# Reading an Antibody Interface One Substitution at a Time

Our target is the DUF4325 domain-containing protein from *Clostridium bornimense*, shown here as a sequence that may be one domain of it, and our binder is an antibody Fv. Every structure and binding effect I describe was computed from structure-based predictions; none was measured. Residues are numbered sequentially along each chain.

Target: MVKLIVKNITGGNTSQDEATLLKQIIYENLEEYIELDFLGMDKIPSTFFFTLFSDLIYNKGRNFIIDKIKITNLKNPDAYNRMINGTNF

Starting design, heavy and light chains: VH: EVQLVESGGGLVQPGGSLRLSCVASGLTISKYSMSWVRQAPGKGLEWVSAILRSFGTTYYSDSVKGRFTISRDSSMNTLYLQMDSLRVEDTAVYFCARLGLYYDYELYTPHFAFDYWGQGTLVTVSS VL: QSVVTQPPSVSAAPGQKVTISCSGGSFDRPGLGVSWYQQLPGTAPKLLIYDNNKRPSGIPDRFSGSKSGTSATLDITGLQTGDEADYYCGTLGRPPSYWVFGGGTKLTVL

Co-folded model of the target and the binder:
């Protein structure tokens, strides 16, 4: 399990550019199970999760993300849960 | 011992094509993210293209996007760069390089560096 | 489109110290480290420093690195004529770039 503290990667920014950077870093670590730790961040926009995961969803499916990626310390888990559990993008 | 050996460089006219190869030994090329980095004569290093270890995701610099294709062959342990529609400004030594991953257990972040480089192969594009 | 800036050249006498700077917007994140590369004349680049300040095996401790704010530095002490080379910093690029190198610094040992 590789733990990634998102704030340390993005500087707390949730723009599209930072989501794309985090996506690239996730891709470099997909040989491992990944914990994404949102410690110290406020609510995360749904567009951040879409930018982060939309290509993985198209290429590997939602179950791949559920199996590989654990989300922790997210203040608004419903935004992620709706995306990953069946809301189409 | 890790070794990367480039080949396939040469003289080509503008609009022509070349295919570069990088044969790896001492590492399994598909387990690492790999890049091509070029250096025009008397100039600095320029990152050209990468292929990530996961899913073979590819990235290209804007200067080569649409003209160059990075790929790999796991059975041959070889990285490739197909260069089409070559221009004079593509004249450079092309290096194959491995992106090393270094995990920081205090910040919980990955760090990256090109830890192995080949010797380079020269591509000259001229009339 | 992050630009990474290095001085084009530095020089010093044998035994002295030089500092090579590397700056740009890509350095504002604590978790994205800077790497440094030495390129001796006519050779491929070699990794000199990774993760801001760490040395691979075989790199002597007179090479040291640091990162602070939007800036990183490579310090070389006890200069030797064999240190005459080009030096590059590098880091992960901001999208759409994957990687970015500084423009390079030519070190001349007088």
């Amino acid at each position: 399990m590789v733990k990634l503290i998102v704030k340390n990667i993005t500087g707390g920014n949730t723009s599209q550019d930072e989501a794309t950077l985090l996506k690239q870093i996730i891709y470099e670590n997909l040989e491992e199970y990944i914990e994404l730790d949102f410690l110290g961040m406020d609510k995360i926009p749904s567009t951040f999760f879409f930018t982060l995961f939309s290509d993985l969803i198209y290429n590997k499916g939602r179950n791949f993300i559920i199996d590989k990626i654990k989300i922790t310390n997210l203040k608004n888990p419903d935004a992620y849960n709706r995306m990953i559990n069946g809301t189409n993008f | 011992e890790v070794q990367l050996v480039e080949s396939g460089g040469g003289l080509v006219q503008p609009g022509g094509s070349l295919r570069l190869s990088c044969v790896a030994s001492g590492l399994t090329i598909s387990k690492y993210s790999m890049s091509w980095v070029r250096q025009a004569p008397g100039k600095g290093l320029e990152w050209v293209s990468a292929i990530l270890r996961s899913f073979g995701t590819t990235y290209y610099s804007d200067s080569v996007k649409g003209r160059f294709t990075i790929s790999r062959d796991s059975s041959m342990n070889t990285l490739y760069l197909q260069m089409d529609s070559l221009r004079v400004e593509d004249t450079a030594v092309y290096f194959c390089a491995r992106l090393g991953l270094y995990y920081d257990y205090e910040l919980y972040t990955p760090h990256f560096a090109f830890d192995y480089w080949g010797q380079g192969t020269l591509v000259t594009v001229s009339s | 489109q992050s630009v990474v800036t290095q001085p084009p050249s530095v020089s010093a006498a044998p035994g002295q110290k030089v500092t090579i700077s590397c700056s740009g917007g890509s350095f504002d994140r604590p978790g994205l480290g800077v790497s440094w590369y030495q390129q001796l004349p006519g050779t491929a680049p070699k990794l000199l420093i990774y993760d801001n300040n760490k040395r691979p095996s075989g790199i002597p401790d007179r090479f040291s690195g640091s990162k602070s704010g939007t800036s990183a530095t490579l310090d070389i002490t006890g200069l030797q004529t064999g240190d005459e080379a080009d030096y590059y910093c590098g880091t992960l690029g901001r999208p759409p770039s994957y990687w970015v190198f500084g423009g390079g610094t030519k070190l001349t040992v007088l």

## 1. Light Y98R

Let's begin in the third light-chain CDR. Tyr98 rested against the target's Gln24 and hydrogen-bonded to its Glu28. The substitution put arginine there.

If I had to sum up the prediction for Y98R in a word, it'd be worse. The starting design stayed the best so far. Arg98 held no lasting contact with the target, and light Arg29 and Leu92 each lost a hydrophobic neighbor. Arginine might have been expected to pair with Glu28, but no such pairing appeared. The loss of tyrosine's own contacts probably mattered most.

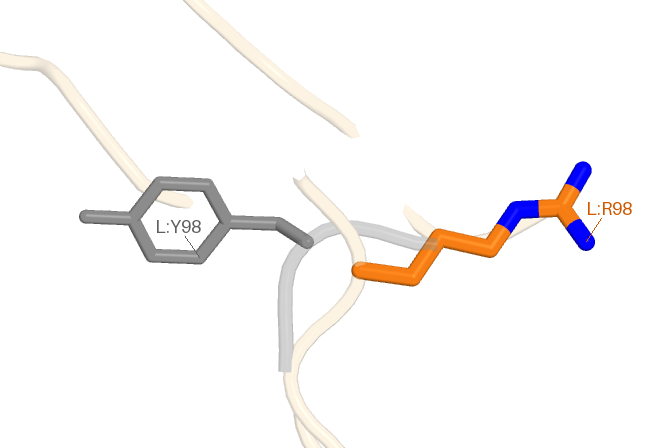
Close-up of light Y98R, the old binder laid onto the new pose, with the old side chain in gray and the new one in orange; target residues would be blue, but none is close enough to be drawn. Each close-up shows one of several predicted models, with close polar atoms joined by dashes; the description keeps to bonds found in a majority of the models.

## 2. Heavy S33H

Now the first heavy-chain CDR. Ser33 hydrogen-bonded to Glu28, which sits on a target helix. The substitution brought in histidine, a larger side chain that is also polar.

S33H was predicted to be, relative to the best design so far, detrimental to binding the target. It was set aside. His33 kept the hydrogen bond and also lay against Glu28, but heavy Leu52 lost its own contact with that residue. A likely reading is that the bulkier ring crowded its neighbor.

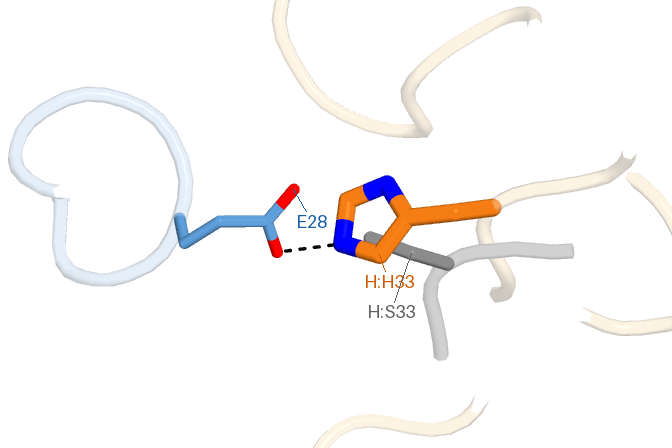
Close-up of heavy S33H, with the target's Glu28.

## 3. Heavy S33T + light L32F

This variant had two substitutions. Heavy Ser33, still bonded to Glu28, became threonine. In the first light-chain CDR, Leu32, which only grazed the target's Ile9, Leu21 and Ile25, became phenylalanine.

The complex between the target and the S33T + L32F variant was predicted to bind more tightly than the best design so far, so both substitutions were carried forward. Thr33 kept the hydrogen bond, and Phe32 settled against Leu21. Elsewhere some contacts came and others went: heavy Leu101 now met Glu28, while heavy Phe55 lost Phe64. The larger aromatic ring plausibly covered Leu21 better, but the two changes came together and neither can claim the gain.

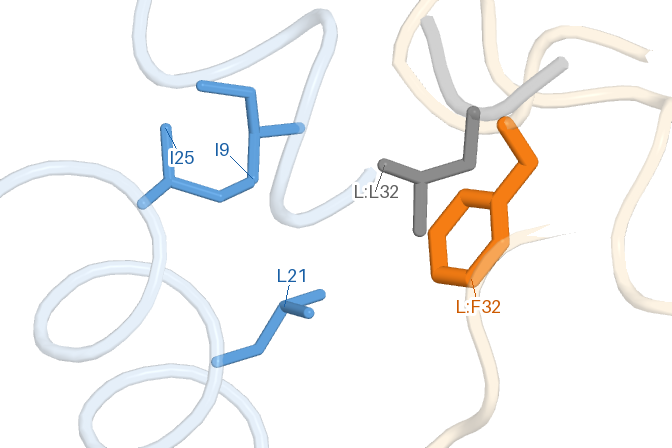
Close-up of light L32F, with the target's Ile9, Leu21 and Ile25.

## 4. Heavy Y103N

Next, the long third heavy-chain CDR. Tyr103 lay against Val2 and Lys3 on a target strand, and its side chain hydrogen-bonded to the backbone of Lys3. The substitution was asparagine.

Looking at Y103N, the predicted binding verdict was strongly unfavorable, and the best design so far kept its tyrosine. Asn103 merely brushed Val2 and Asn29, and the hydrogen bond to Lys3 was gone. Asparagine is polar but small and not aromatic, so it probably could not replace the surface that tyrosine had offered.

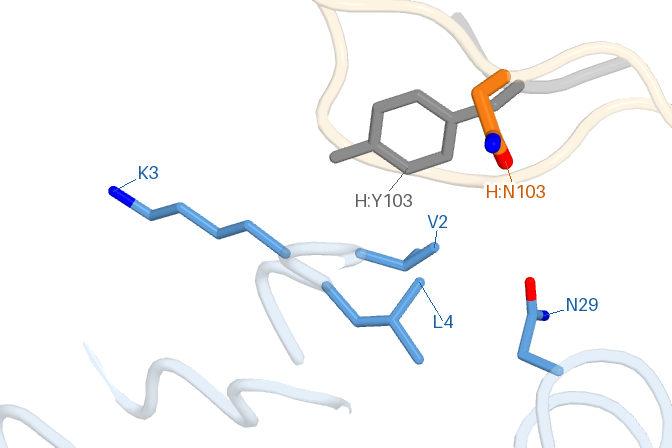
Close-up of heavy Y103N, with the target's Val2, Lys3, Leu4 and Asn29.

## 5. Heavy L101P + light G93S

Two third CDRs changed here. Heavy Leu101, resting against Glu28, became proline. Light Gly93, in only slight contact with Leu21, became serine.

If I had to sum up L101P + G93S in a word, it'd be worse, and by a large predicted margin. Neither substitution was kept. Pro101 had no stable contact with the target, and Ser93 just grazed Gln24. One lost contact seems too little to explain so large a drop. Proline restricts the backbone and may have disturbed the loop, but the pair leaves that unproven.

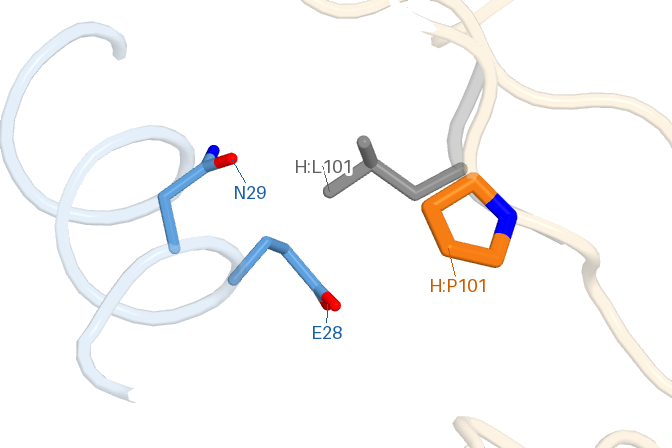
Close-up of heavy L101P, with the target's Glu28 and Asn29.

## 6. Heavy R53K + heavy L101S

Both substitutions were in the heavy chain. Arg53, in the second CDR, hydrogen-bonded through its side chain to the backbone of Glu28, and it became lysine. Leu101, still against Glu28, became serine.

R53K + L101S was predicted to be, relative to the best design so far, beneficial for binding the target. Both went forward. Lys53 kept the hydrogen bond, lay against Glu28 and formed a salt bridge with Glu31. Ser101 dropped back to a slight touch on Asn29. The new charge pair is the likeliest source of the gain, though the variant did not test it alone. It did show that leucine's contact at 101 could be given up.

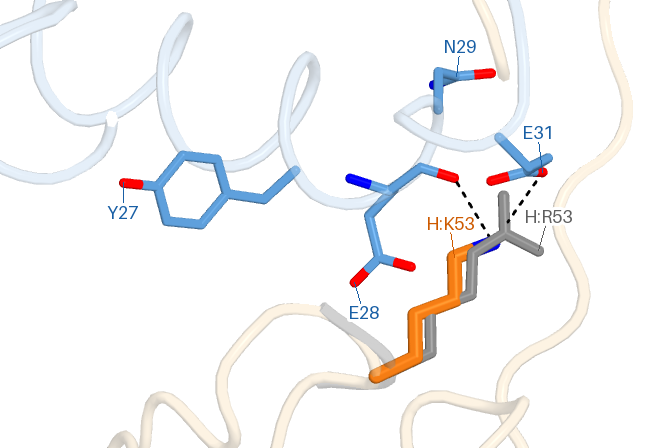
Close-up of heavy R53K, with the target's Tyr27, Glu28, Asn29 and Glu31.

## 7. Light R29N + light P30F

Back to the first light-chain CDR, where two neighbors changed. Arg29 hydrogen-bonded to the backbone of Ile9 and Thr10, lay against Thr10 and Gly11, and formed a salt bridge with Glu18. It became asparagine. Pro30, which sat against Asn8, became phenylalanine.

The complex between the target and the R29N + P30F variant was predicted to bind far less tightly than the best design so far, which therefore stood. Asn29 only skimmed Gly11. Phe30 found Ile9 and Thr10 but left Asn8. Asparagine carries no charge and so could not replace the salt bridge, a probable part of the loss; the share due to Phe30 is unknown.

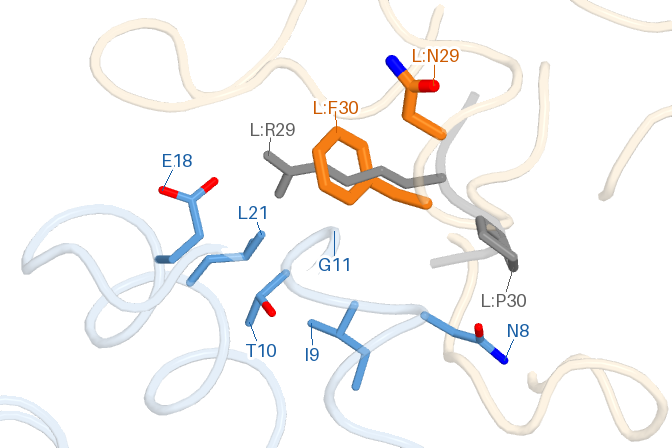
Close-up of light R29N and P30F, with the target's Asn8, Ile9, Thr10, Gly11, Glu18 and Leu21.

## 8. Light P30M + light G31Q

The same loop again. Pro30, against Asn8, became methionine. Gly31, whose backbone hydrogen-bonded to the backbone of Asn8, became glutamine.

Looking at P30M + G31Q, the predicted binding verdict was strongly unfavorable, and neither substitution was adopted. Met30 held no lasting contact. Gln31 now hydrogen-bonded through its side chain to the backbone of Asn8 and Ile9, in place of the old backbone pairing. Farther away, heavy Tyr103 lost Lys3 and heavy Pro110 lost Leu4. Two larger side chains probably disturbed a tight spot, though we can't say which did more.

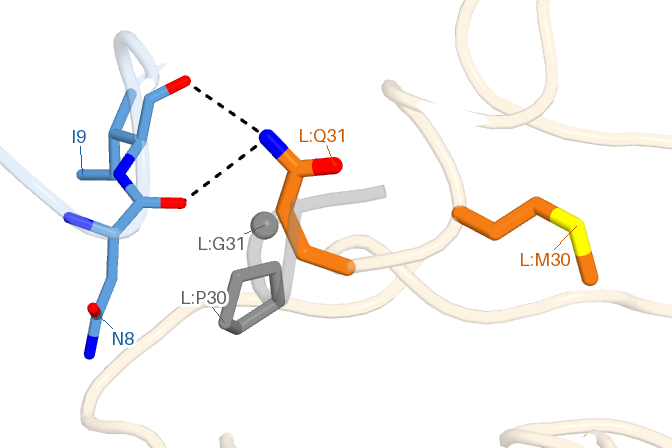
Close-up of light G31Q and P30M, with the target's Asn8 and Ile9.

## 9. Heavy Y103K

We return to heavy Tyr103, lying against Val2 and Lys3 and bonded to the backbone of Lys3. This time the substitution was lysine, long and positively charged.

If I had to sum up the prediction for Y103K in a word, it'd be worse, and much worse at that. Tyrosine stayed. Lys103 still touched Val2 and gained a salt bridge with the target's Glu32, but it lost both contacts with Lys3. The new charge pair apparently did not make up for the missing ring and hydrogen bond.

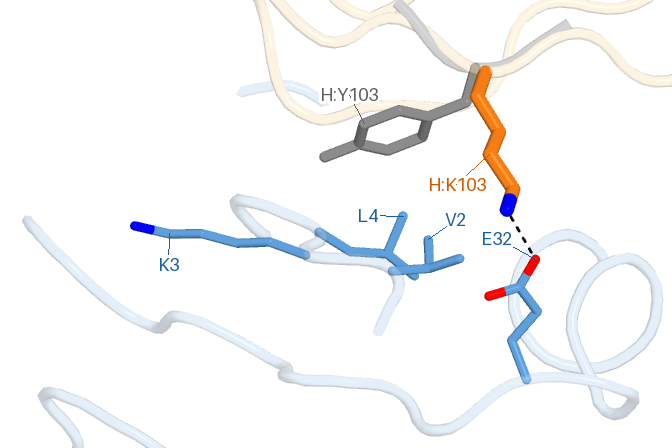
Close-up of heavy Y103K, with the target's Val2, Lys3, Leu4 and Glu32.

## 10. Heavy F55I + heavy Y103M

Two heavy-chain positions changed. Phe55, in the second CDR, covered Tyr27, Leu30, Leu56 and Lys60, and it became isoleucine. Tyr103, with its contacts to Val2 and Lys3, became methionine.

F55I + Y103M was predicted to be, relative to the best design so far, detrimental to binding the target, and it went no further. Ile55 kept Tyr27 and Leu30 but lost Leu56 and Lys60. Met103 made only light contact with the strand, without the hydrogen bond. The salt bridge from heavy Lys53 to Glu31 also disappeared. Both new side chains are hydrophobic but lack an aromatic ring, which may explain the thinner contact.

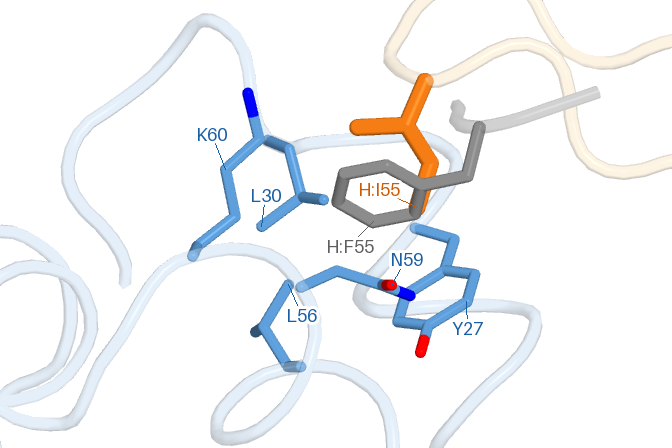
Close-up of heavy F55I, with the target's Tyr27, Leu30, Leu56, Asn59 and Lys60.

## 11. Light F32L + light Y98M

Now two light-chain substitutions. Phe32, against Leu21, went back to leucine. Tyr98, touching Gln24 and hydrogen-bonded to Glu28, became methionine.

The complex between the target and the F32L + Y98M variant was predicted to bind less tightly than the best design so far, so both aromatic residues stayed. Leu32 made only glancing contact with the target. Met98 kept Gln24 but could not hydrogen-bond to Glu28 through its side chain. Light Arg29 also lost its hydrogen bonds to the backbone of Ile9 and Thr10. These losses fit the result without dividing the blame.

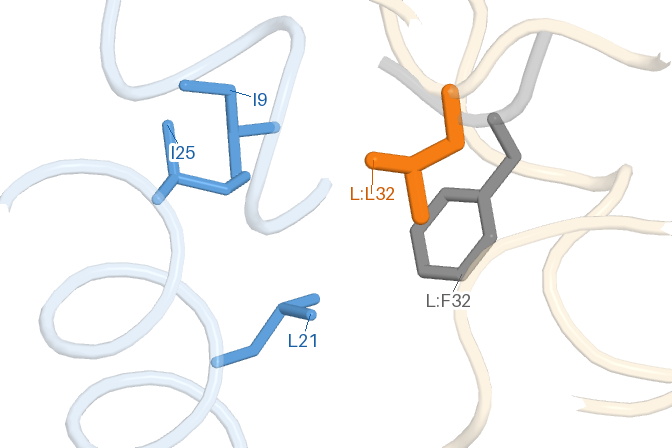
Close-up of light F32L, with the target's Ile9, Leu21 and Ile25.

## 12. Light P30Y

Here Pro30 changed alone. It sat against Asn8, and the substitution was tyrosine.

Looking at P30Y, the predicted binding verdict was strongly unfavorable, and proline was retained. That may surprise you, because Tyr30 lay against Ile9, Thr10, Glu18 and Leu21 and hydrogen-bonded to Glu18. Yet light Arg29 lost its bond to the backbone of Ile9, heavy Tyr103 lost Lys3 and heavy Pro110 lost Leu4. The larger side chain probably gained its contacts at its neighbors' expense.

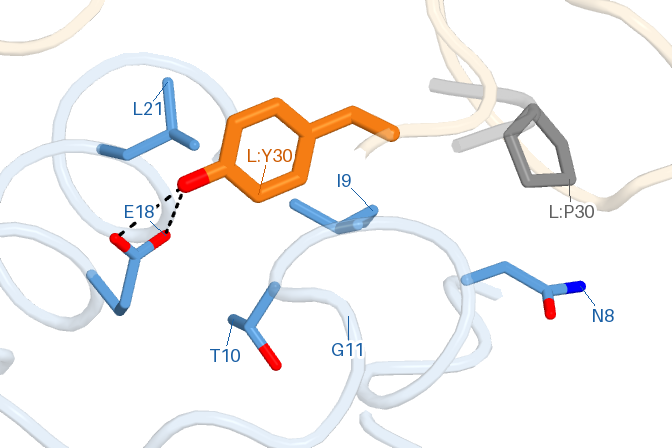
Close-up of light P30Y, the old binder laid onto the new pose, with the target's Asn8, Ile9, Thr10, Gly11, Glu18 and Leu21.

## 13. Heavy T58K + heavy Y103R

Thr58, in the second heavy-chain CDR, had no lasting contact with the target, and it became lysine. Tyr103, in its familiar place against Val2 and Lys3, became arginine.

If I had to sum up T58K + Y103R in a word, it'd be worse, again by a large predicted margin. The best design so far was unchanged. Lys58 stayed out of contact. Arg103 formed a salt bridge with Glu32 but lost Val2, Lys3 and the backbone hydrogen bond. Trading an aromatic side chain for a charged one is the likelier cause, although Lys58 cannot be excluded.

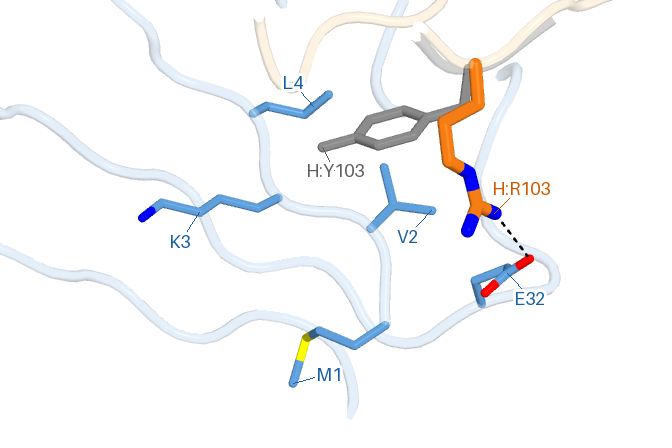
Close-up of heavy Y103R, with the target's Met1, Val2, Lys3, Leu4 and Glu32.

## 14. Light R29E + light F32L

Two positions in the first light-chain CDR changed. Arg29, with its salt bridge to Glu18 and hydrogen bonds to the backbone of Ile9 and Thr10, became glutamate. Phe32, against Leu21, became leucine.

R29E + F32L was predicted to be, relative to the best design so far, strongly detrimental to binding the target. Neither was carried on. Glu29 still touched Thr10, but its negative charge now sat close to that of Glu18. Leu32 kept Leu21. Repulsion between like charges is the likely main problem, though the leucine was not tested separately.

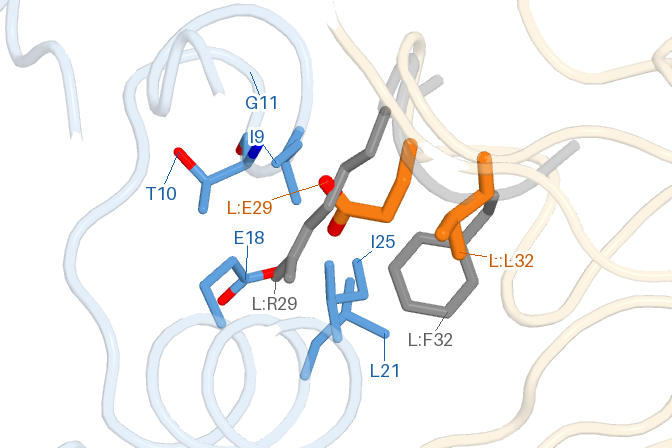
Close-up of light R29E and F32L, the old binder laid onto the new pose, with the target's Ile9, Thr10, Gly11, Glu18, Leu21 and Ile25.

## 15. Heavy P110L

In the third heavy-chain CDR, Pro110 rested against the target's Leu4 and Ile25. The substitution was leucine, on its own.

The complex between the target and the P110L variant was predicted to bind more tightly than the best design so far, and Leu110 was carried forward. It kept Ile25, gave up Leu4 and picked up Asn29. That is an even trade, so the contacts alone don't explain the gain. Leucine did at least keep a hydrophobic side chain against Ile25.

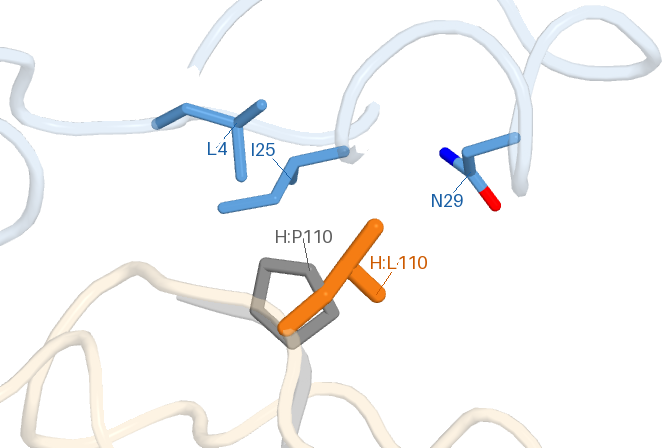
Close-up of heavy P110L, with the target's Leu4, Ile25 and Asn29.

## 16. Heavy F55M + heavy F112H

Two heavy-chain phenylalanines changed. Phe55 covered Tyr27, Leu30, Leu56, Asn59 and Lys60, and it became methionine. Phe112, in the third CDR, lay against Ile25 and Glu28, and it became histidine.

Looking at F55M + F112H, the predicted binding verdict was unfavorable, and both phenylalanines stayed. Met55 lost only Tyr27. His112 hydrogen-bonded to Glu28 but left Ile25. Around them, heavy Lys53 lost its bond to the backbone of Glu28, and light Tyr98 lost its bond to that residue too. Histidine is more polar than phenylalanine and probably suited Ile25 less well, but the two effects can't be separated.

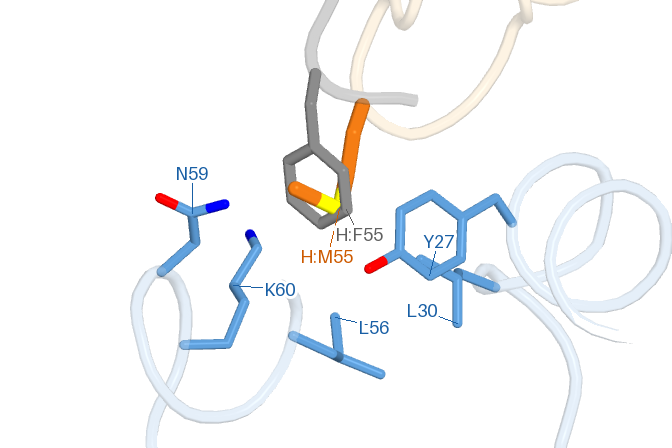
Close-up of heavy F55M, with the target's Tyr27, Leu30, Leu56, Asn59 and Lys60.

## 17. Heavy Y108W

Tyr108, also in the third heavy-chain CDR, lay against Lys3 and Ile5, and its backbone paired with the backbone of Ile5. The substitution was tryptophan.

If I had to sum up the prediction for Y108W in a word, it'd be neutral. Tyrosine stayed in the best design so far. Trp108 kept every one of those contacts. One large aromatic side chain had replaced another, which probably explains why so little changed.

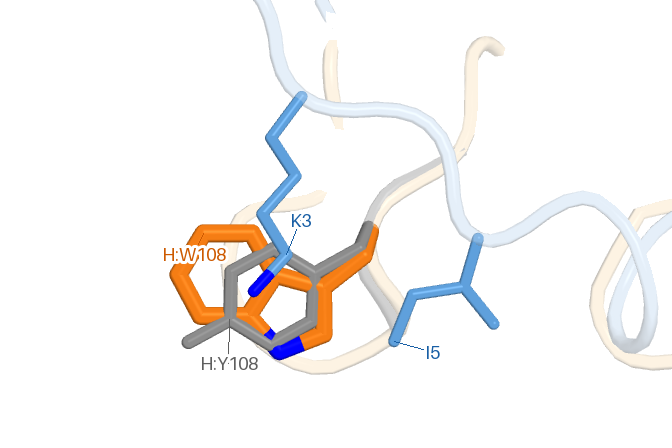
Close-up of heavy Y108W, with the target's Lys3 and Ile5.

## What this target wants from a binder

The overall best was the P110L variant, which carried heavy S33T, R53K, L101S and P110L with light L32F. Its binding was predicted to be far better than that of the starting design.

Final design, heavy and light chains: VH: EVQLVESGGGLVQPGGSLRLSCVASGLTISKYTMSWVRQAPGKGLEWVSAILKSFGTTYYSDSVKGRFTISRDSSMNTLYLQMDSLRVEDTAVYFCARLGSYYDYELYTLHFAFDYWGQGTLVTVSS VL: QSVVTQPPSVSAAPGQKVTISCSGGSFDRPGFGVSWYQQLPGTAPKLLIYDNNKRPSGIPDRFSGSKSGTSATLDITGLQTGDEADYYCGTLGRPPSYWVFGGGTKLTVL

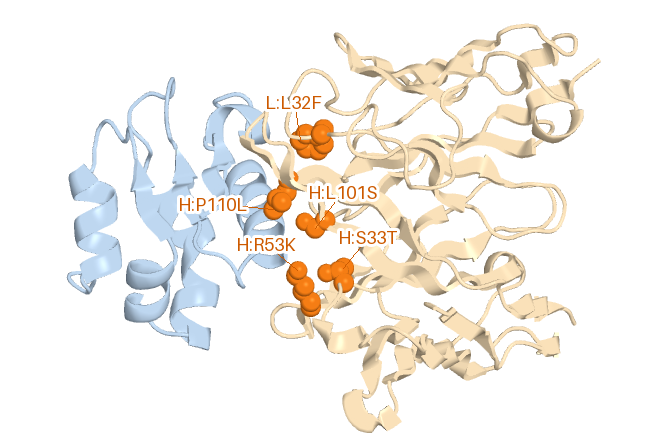
The whole final complex, with the target in pale blue, the binder in pale orange, and the side chains that differ from the start as orange spheres.

So what do the predictions favor? At heavy 103, tyrosine. Asparagine, lysine, arginine and methionine all lost its hydrogen bond to the backbone of Lys3, and every variant carrying one fared worse. At heavy 108, a large aromatic residue suits the strand, and tyrosine and tryptophan did equally well.

Around Glu28, the predictions favor a small hydroxyl residue at heavy 33, lysine at heavy 53 and tyrosine at light 98. Heavy 55 and 112 appear to want phenylalanine, though each was tested only in pairs. Heavy 110 favors leucine over proline.

On the light chain, keep a positive charge at 29, facing Glu18; neutral and negative replacements both came with large losses, always alongside a second change. Keep proline at 30, where tyrosine alone was costly. Glycine at 31 looks worth keeping, and phenylalanine at 32 looks better than leucine, but neither was isolated.

What should you avoid? Bulk at light 30, negative charge near Glu18, and a salt bridge to Glu32 bought with heavy Tyr103. Be wary of proline at heavy 101, where serine was tolerated. And don't just count contacts: light P30Y gained several and was still predicted to bind far less tightly.